# Stepwise mutation of an antibody Fv against a DUF2188 protein

The target is a bacterial DUF2188 domain-containing protein.

Target sequence: MTKKDYHVVPQGESWAVKREGAVRASSLHSTQKDAIDAGKQLAQTNRTELVIHSPNGLIRDSDSYGNDPNPPKDKKH

Starting Fv, numbered sequentially along each chain: VH: QITLKESGPTLVKPTQTLTLTCTVSGFSLTSHQVNWIRQPPGKALEWLGVINSNGEAEYNAAFMSRLTITKDNSKNQVVLTMNNMDPVDTATYYCARLLLENGIVRFDYWGQGTLVTVSS VL: DIQMTQSPSSLSASVGDRVTITCKASQDIRKFVAWYQQKPGKAPKLLIYDASRLQTGVPDRFSGSGYGTDFTFTISSLQPEDIATYFCQQLYHSTVTFGQGTKLEIK

All structures and binding effects here are computed, and none has been tested by experiment.

## Step 1: Heavy-chain G103R

Checked in silico, heavy-chain G103R looks like a downgrade. In the parent, the best design so far, Gly103 of CDR-H3 hydrogen-bonds through its backbone to target His7. The variant cannot be placed reliably on the target, but so close an approach may leave little room for arginine. The parent is kept.

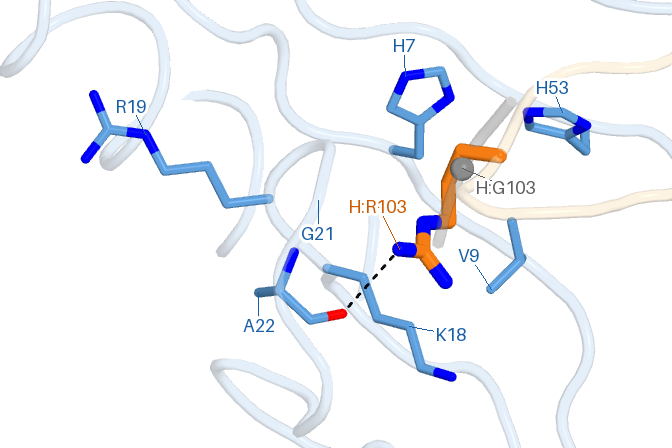
Heavy-chain G103R near target His7, Val9 and Gly21, with the old residue gray, the new one orange and target residues blue. Throughout, dashed lines are the polar contacts of just the one model drawn; some don't hold up in repeat predictions, and the text doesn't count them.

## Step 2: Light-chain F32M/S94F

For light-chain F32M/S94F, predicted binding is lower. Phe32 in CDR-L1 rests against target Val51 and Ile59, while Ser94 in CDR-L3 shares a backbone hydrogen bond with that same isoleucine. The new contacts are uncertain. Losing the flat ring at 32 or adding bulk at 94 could be responsible, and neither mutation is retained.

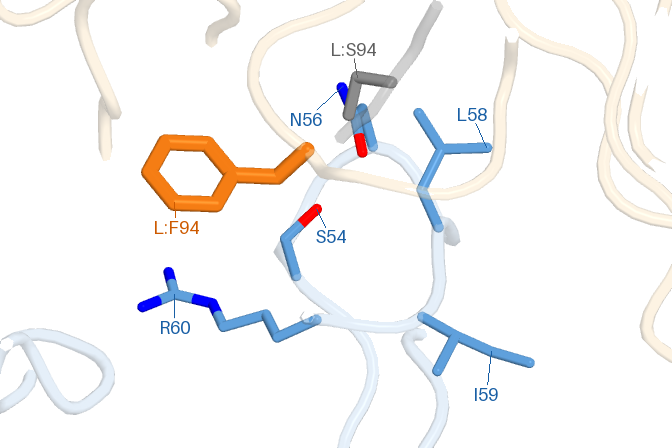
Light-chain S94F with target Ser54, Leu58, Ile59 and Arg60.

## Step 3: Heavy-chain V105F

Heavy-chain V105F weakens predicted affinity. Val105 in CDR-H3 makes a hydrophobic contact with target Ile59. Phenylalanine is also nonpolar, so its size or shape is the likelier problem, although there is no dependable model of the complex to confirm this. Valine stays.

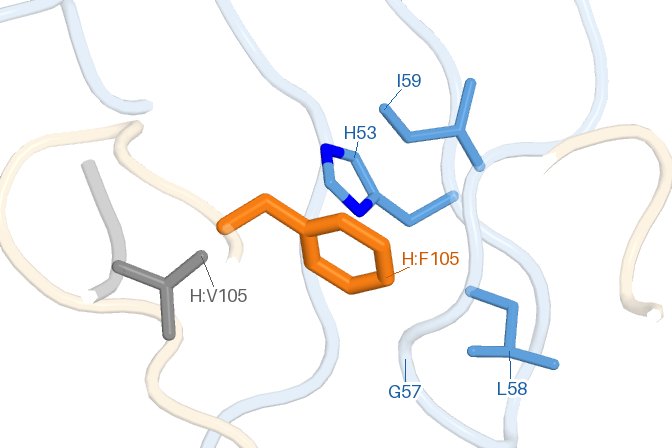
Heavy-chain V105F with target His53, Leu58 and Ile59.

## Step 4: Heavy-chain L100R/G103K

The heavy-chain L100R/G103K variant is expected to bind worse. In the parent's CDR-H3, Leu100 lies against target Val9 and Gly103 bonds to target His7. The variant's binding mode is unresolved. Long cationic side chains plausibly suit neither the nonpolar contact nor the close backbone approach, and the pair is dropped.

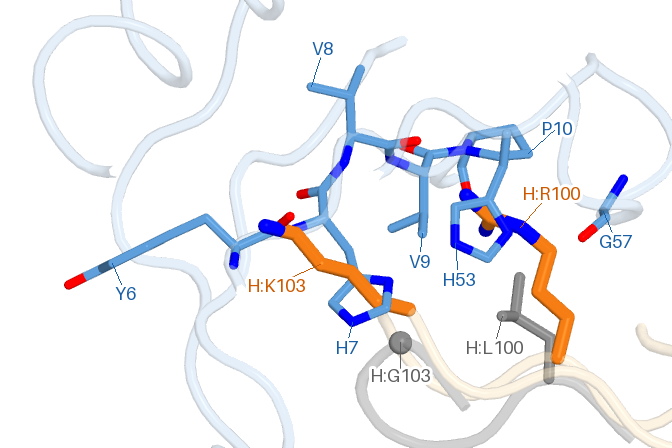
Heavy-chain L100R/G103K overlaid on the parent's pose, with target His7, Val9 and Pro10.

## Step 5: Heavy-chain N52F

The computed effect of heavy-chain N52F on binding is negative. Asn52 in CDR-H2 touches and hydrogen-bonds to Asn56 in a target loop. A phenyl ring cannot make that bond and may be too large for this polar site, though its placement is uncertain. The starting design remains the parent.

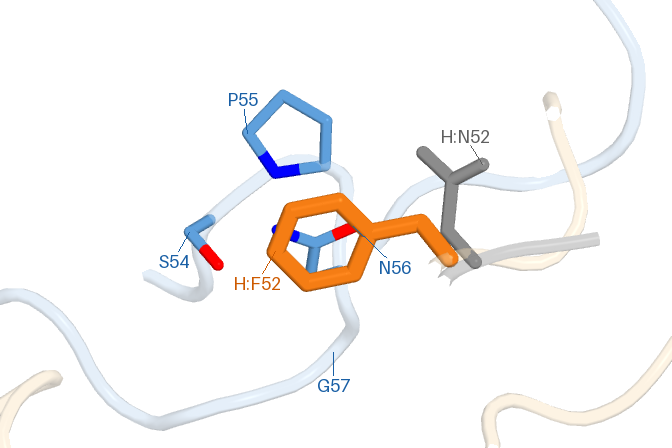
Heavy-chain N52F overlaid on the parent's pose, beside target Ser54 through Gly57.

## Step 6: Heavy-chain L98F/light-chain F32L

With heavy-chain L98F/light-chain F32L applied, modeled binding is reduced. Heavy-chain Leu98 in CDR-H3 meets target Gly57 and Leu58, and light-chain Phe32 covers target Val51 and Ile59. Neither replacement can be positioned with confidence. Both remain hydrophobic, suggesting that shape matters at one or both sites. The parent is unchanged.

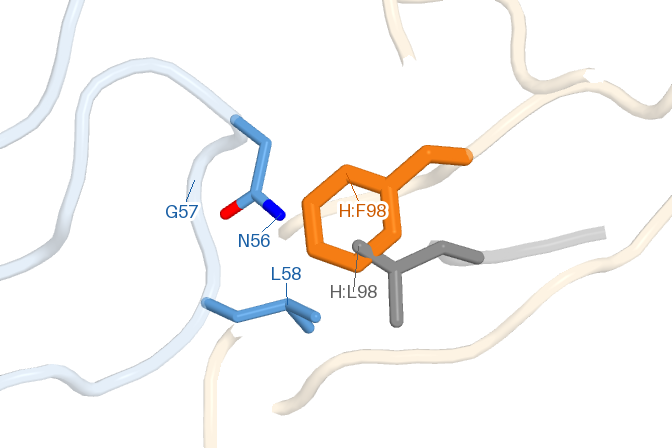
Heavy-chain L98F with target Asn56, Gly57 and Leu58.

## Step 7: Heavy-chain N52D/light-chain H93K

In silico, heavy-chain N52D/light-chain H93K looks like a large upgrade. Light-chain His93 in CDR-L3 only grazes target Ile59, Arg60 and Asp61. Lysine there makes backbone hydrogen bonds with the first two and a salt bridge with the third, while light-chain Ser94 gains a hydrogen bond to target Ser54. Heavy-chain Asp52 still touches target Asn56 but loses the hydrogen bond.

The new charge pair and backbone bonds are a plausible source of the gain, although neither mutation is tested alone. This variant becomes the parent.

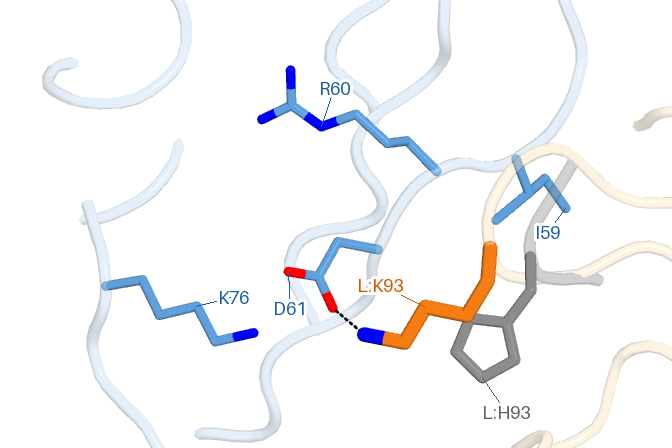
Light-chain H93K with target Ile59, Arg60 and Asp61.

## Step 8: Heavy-chain L100E/light-chain R30Y

For heavy-chain L100E/light-chain R30Y, predicted binding is far lower. In the parent, heavy-chain Leu100 sits against target Val9 and Pro10, and light-chain Arg30 in CDR-L1 hydrogen-bonds to the backbone of target Ser62. No trustworthy arrangement emerges for the variant. Placing a carboxylate on a nonpolar patch could be costly, as could removing the arginine's bond and charge. Both mutations are discarded.

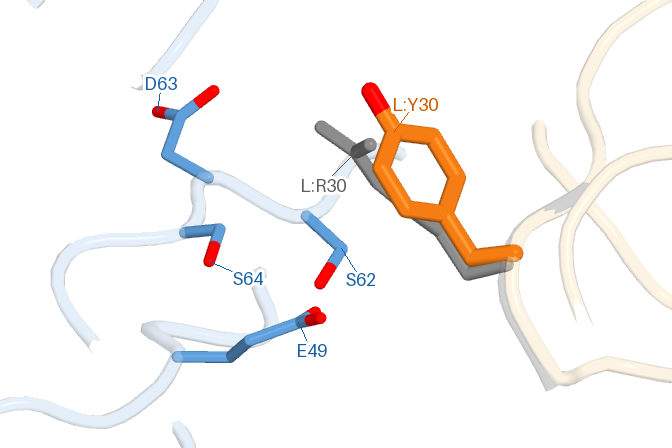
Light-chain R30Y overlaid on the parent's pose, with target Glu49, Ser62 and Asp63.

## Step 9: Heavy-chain I104R

Heavy-chain I104R improves predicted affinity. Ile104 in CDR-H3 hardly reaches target Glu20, whereas arginine lies against it and forms a salt bridge. This fuller contact apparently outweighs two costs: the new charge is close to target Lys4, and light-chain Arg53 loses its own bridge to target Glu20. The mutation is carried forward.

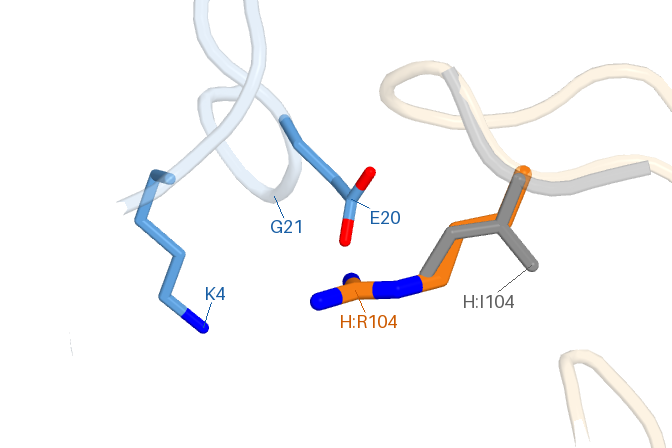
Heavy-chain I104R with target Lys4, Glu20 and Gly21.

## Step 10: Heavy-chain E58D/light-chain S94N

The heavy-chain E58D/light-chain S94N variant is expected to bind about as well as the parent. In CDR-H2, Asp58 turns a marginal contact with target Asn56 into a hydrogen bond. Light-chain Asn94 keeps serine's bonds to target Ser54 and Ile59 and also touches target Arg60. Heavy-chain Arg104, however, loses its salt bridge, which may offset these additions. The parent stands.

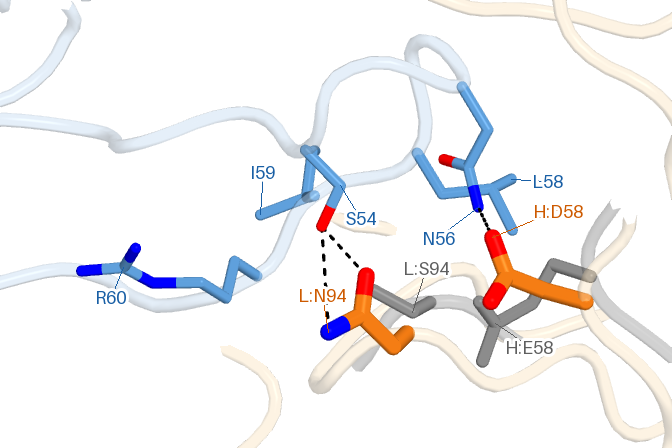
Heavy-chain E58D/light-chain S94N with target Ser54, Asn56, Ile59 and Arg60.

## Step 11: Light-chain S94N

The computed effect of light-chain S94N alone is neutral. Asparagine again preserves the bonds to target Ser54 and Ile59, suggesting that either small polar residue fits. Light-chain Leu91 gains contact with target Leu58, while the bridge between heavy-chain Arg104 and target Glu20 is lost. The variant is not adopted.

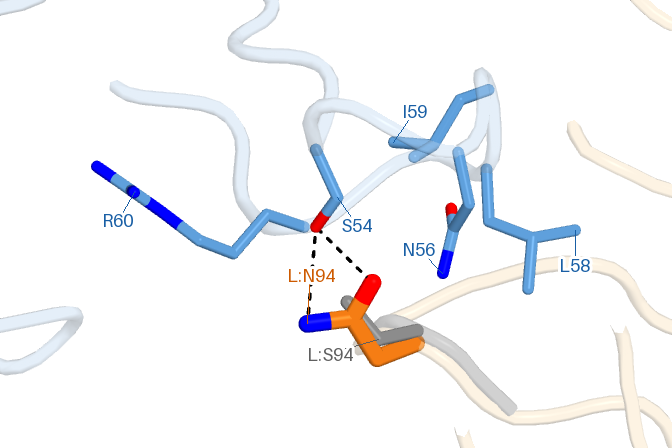
Light-chain S94N with target Ser54, Leu58 and Ile59.

## Step 12: Heavy-chain Q33S/light-chain S94N

With heavy-chain Q33S/light-chain S94N applied, modeled binding is enhanced. Gln33 in CDR-H1 simply touches target Asn56, while serine keeps that contact and adds a hydrogen bond to its backbone. Light-chain Asn94 maintains the bonds to target Ser54 and Ile59.

Because S94N alone is neutral, the gain points to Q33S, at least alongside Asn94. The shorter side chain may place its hydroxyl well for the target loop. Both mutations enter the parent.

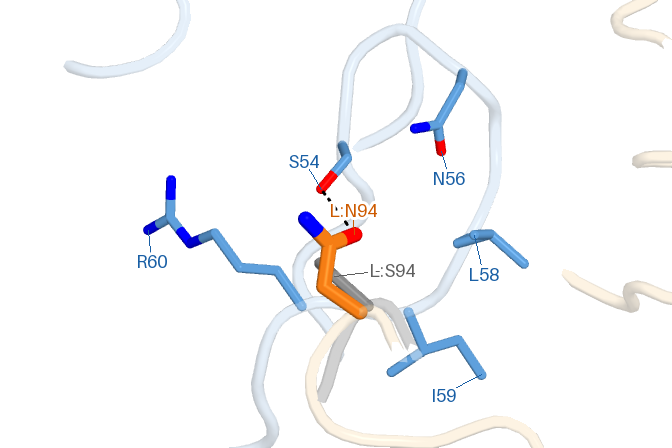
Light-chain S94N with target Ser54, Asn56 and Ile59.

## Step 13: Heavy-chain V50L/R104Y

Assessed in silico, heavy-chain V50L/R104Y makes little difference. In CDR-H2, Leu50 keeps valine's contact with target Asn56 and extends to target Leu58. Arg104 in this parent touches target Glu20 without a salt bridge; tyrosine covers target Glu20 and Gly21 and removes the like charge near target Lys4.

Elsewhere, light-chain Asn94 reaches target Arg60, but packing is lost between heavy-chain Ser33 and target Asn56, and between light-chain Arg30 and target Glu49. The changes seem to cancel, and the parent is kept.

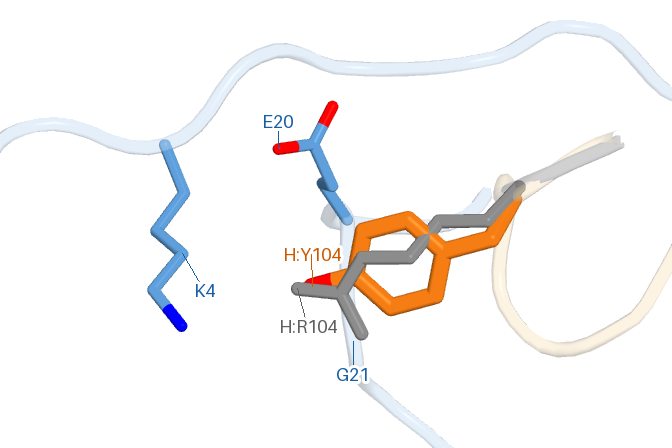
Heavy-chain R104Y with target Lys4, Glu20 and Gly21.

## Step 14: Heavy-chain L98Y

Heavy-chain L98Y leaves predicted affinity about as it is. Tyrosine retains leucine's contacts with target Gly57 and Leu58 and hydrogen-bonds to the glycine backbone, so a ring can evidently fit here. Heavy-chain Asn102 gains a bond to target Lys18 and light-chain Asn94 meets target Arg60, while heavy-chain Ser33 loses packing against target Asn56. The contacts do not explain why the additions bring no benefit. Leucine stays.

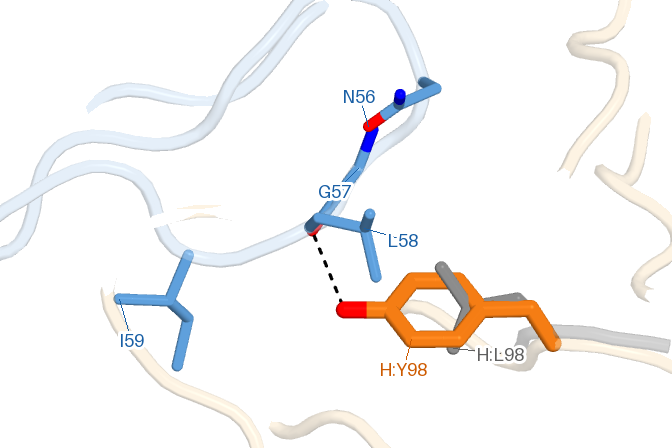
Heavy-chain L98Y with target Asn56 through Ile59.

## Step 15: Heavy-chain N102F/R104F

The heavy-chain N102F/R104F variant is predicted to bind about equally. In CDR-H3, Phe102 preserves the backbone hydrogen bond with target Gly21 and trades contact with target Ala22 for Val23. Phe104 lies over target Glu20 and Gly21, without arginine's charge near target Lys4. Light-chain Arg53 regains its bridge to target Glu20, and light-chain Arg30 loses packing against target Glu49. This target loop appears to accept varied side chains, and the parent is retained.

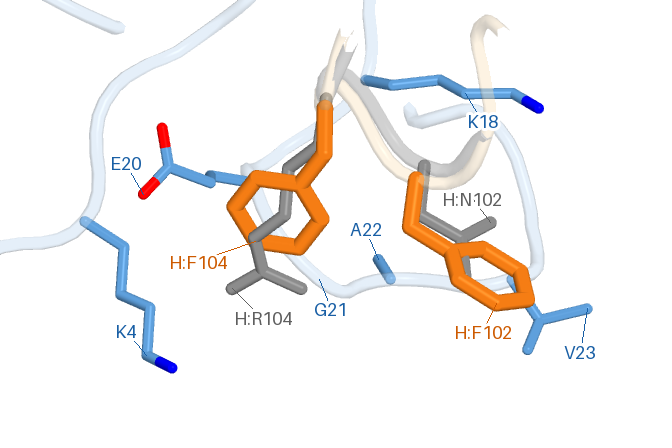
Heavy-chain N102F/R104F with target Glu20, Gly21, Ala22 and Val23.

## Final design and target preferences

The best design comes from step 12 and carries heavy-chain Q33S/N52D/I104R and light-chain H93K/S94N. It is predicted to bind far better than the start, and its interface is modeled with confidence.

Final Fv: VH: QITLKESGPTLVKPTQTLTLTCTVSGFSLTSHSVNWIRQPPGKALEWLGVIDSNGEAEYNAAFMSRLTITKDNSKNQVVLTMNNMDPVDTATYYCARLLLENGRVRFDYWGQGTLVTVSS VL: DIQMTQSPSSLSASVGDRVTITCKASQDIRKFVAWYQQKPGKAPKLLIYDASRLQTGVPDRFSGSGYGTDFTFTISSLQPEDIATYFCQQLYKNTVTFGQGTKLEIK

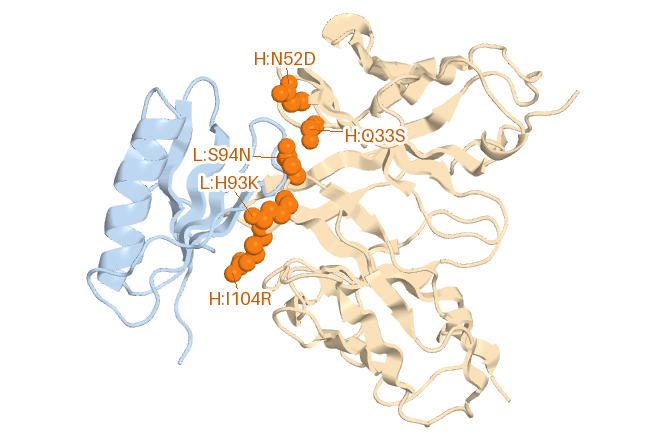
The final complex, with the target pale blue, the Fv pale orange and side chains that differ from the start as orange spheres.

The predictions favor a binder that follows the target from Ser54 to Ser62. On the light chain, this means lysine at 93 facing target Asp61, serine or asparagine at 94 bonding to target Ser54, and backbone pairing from both to target Ile59. On the heavy chain, it means short polar residues at 33 and 52 around target Asn56.

Hydrophobic support comes from light-chain Phe32 and Tyr92 and heavy-chain Val105 around target Ile59, leucine or tyrosine at heavy-chain 98 against target Leu58, and heavy-chain Leu100 on target Val9 and Pro10. Near target Glu20, heavy-chain 104 favors arginine over isoleucine, perhaps for reach as much as charge, since aromatic residues fare similarly in paired mutations.

The predictions disfavor arginine in place of heavy-chain Gly103 and phenylalanine at heavy-chain 52 or 105. With less certainty, because the mutations come in pairs, they also argue against charge at heavy-chain 100, a bulky ring at light-chain 94, and replacing light-chain Arg30 or Phe32.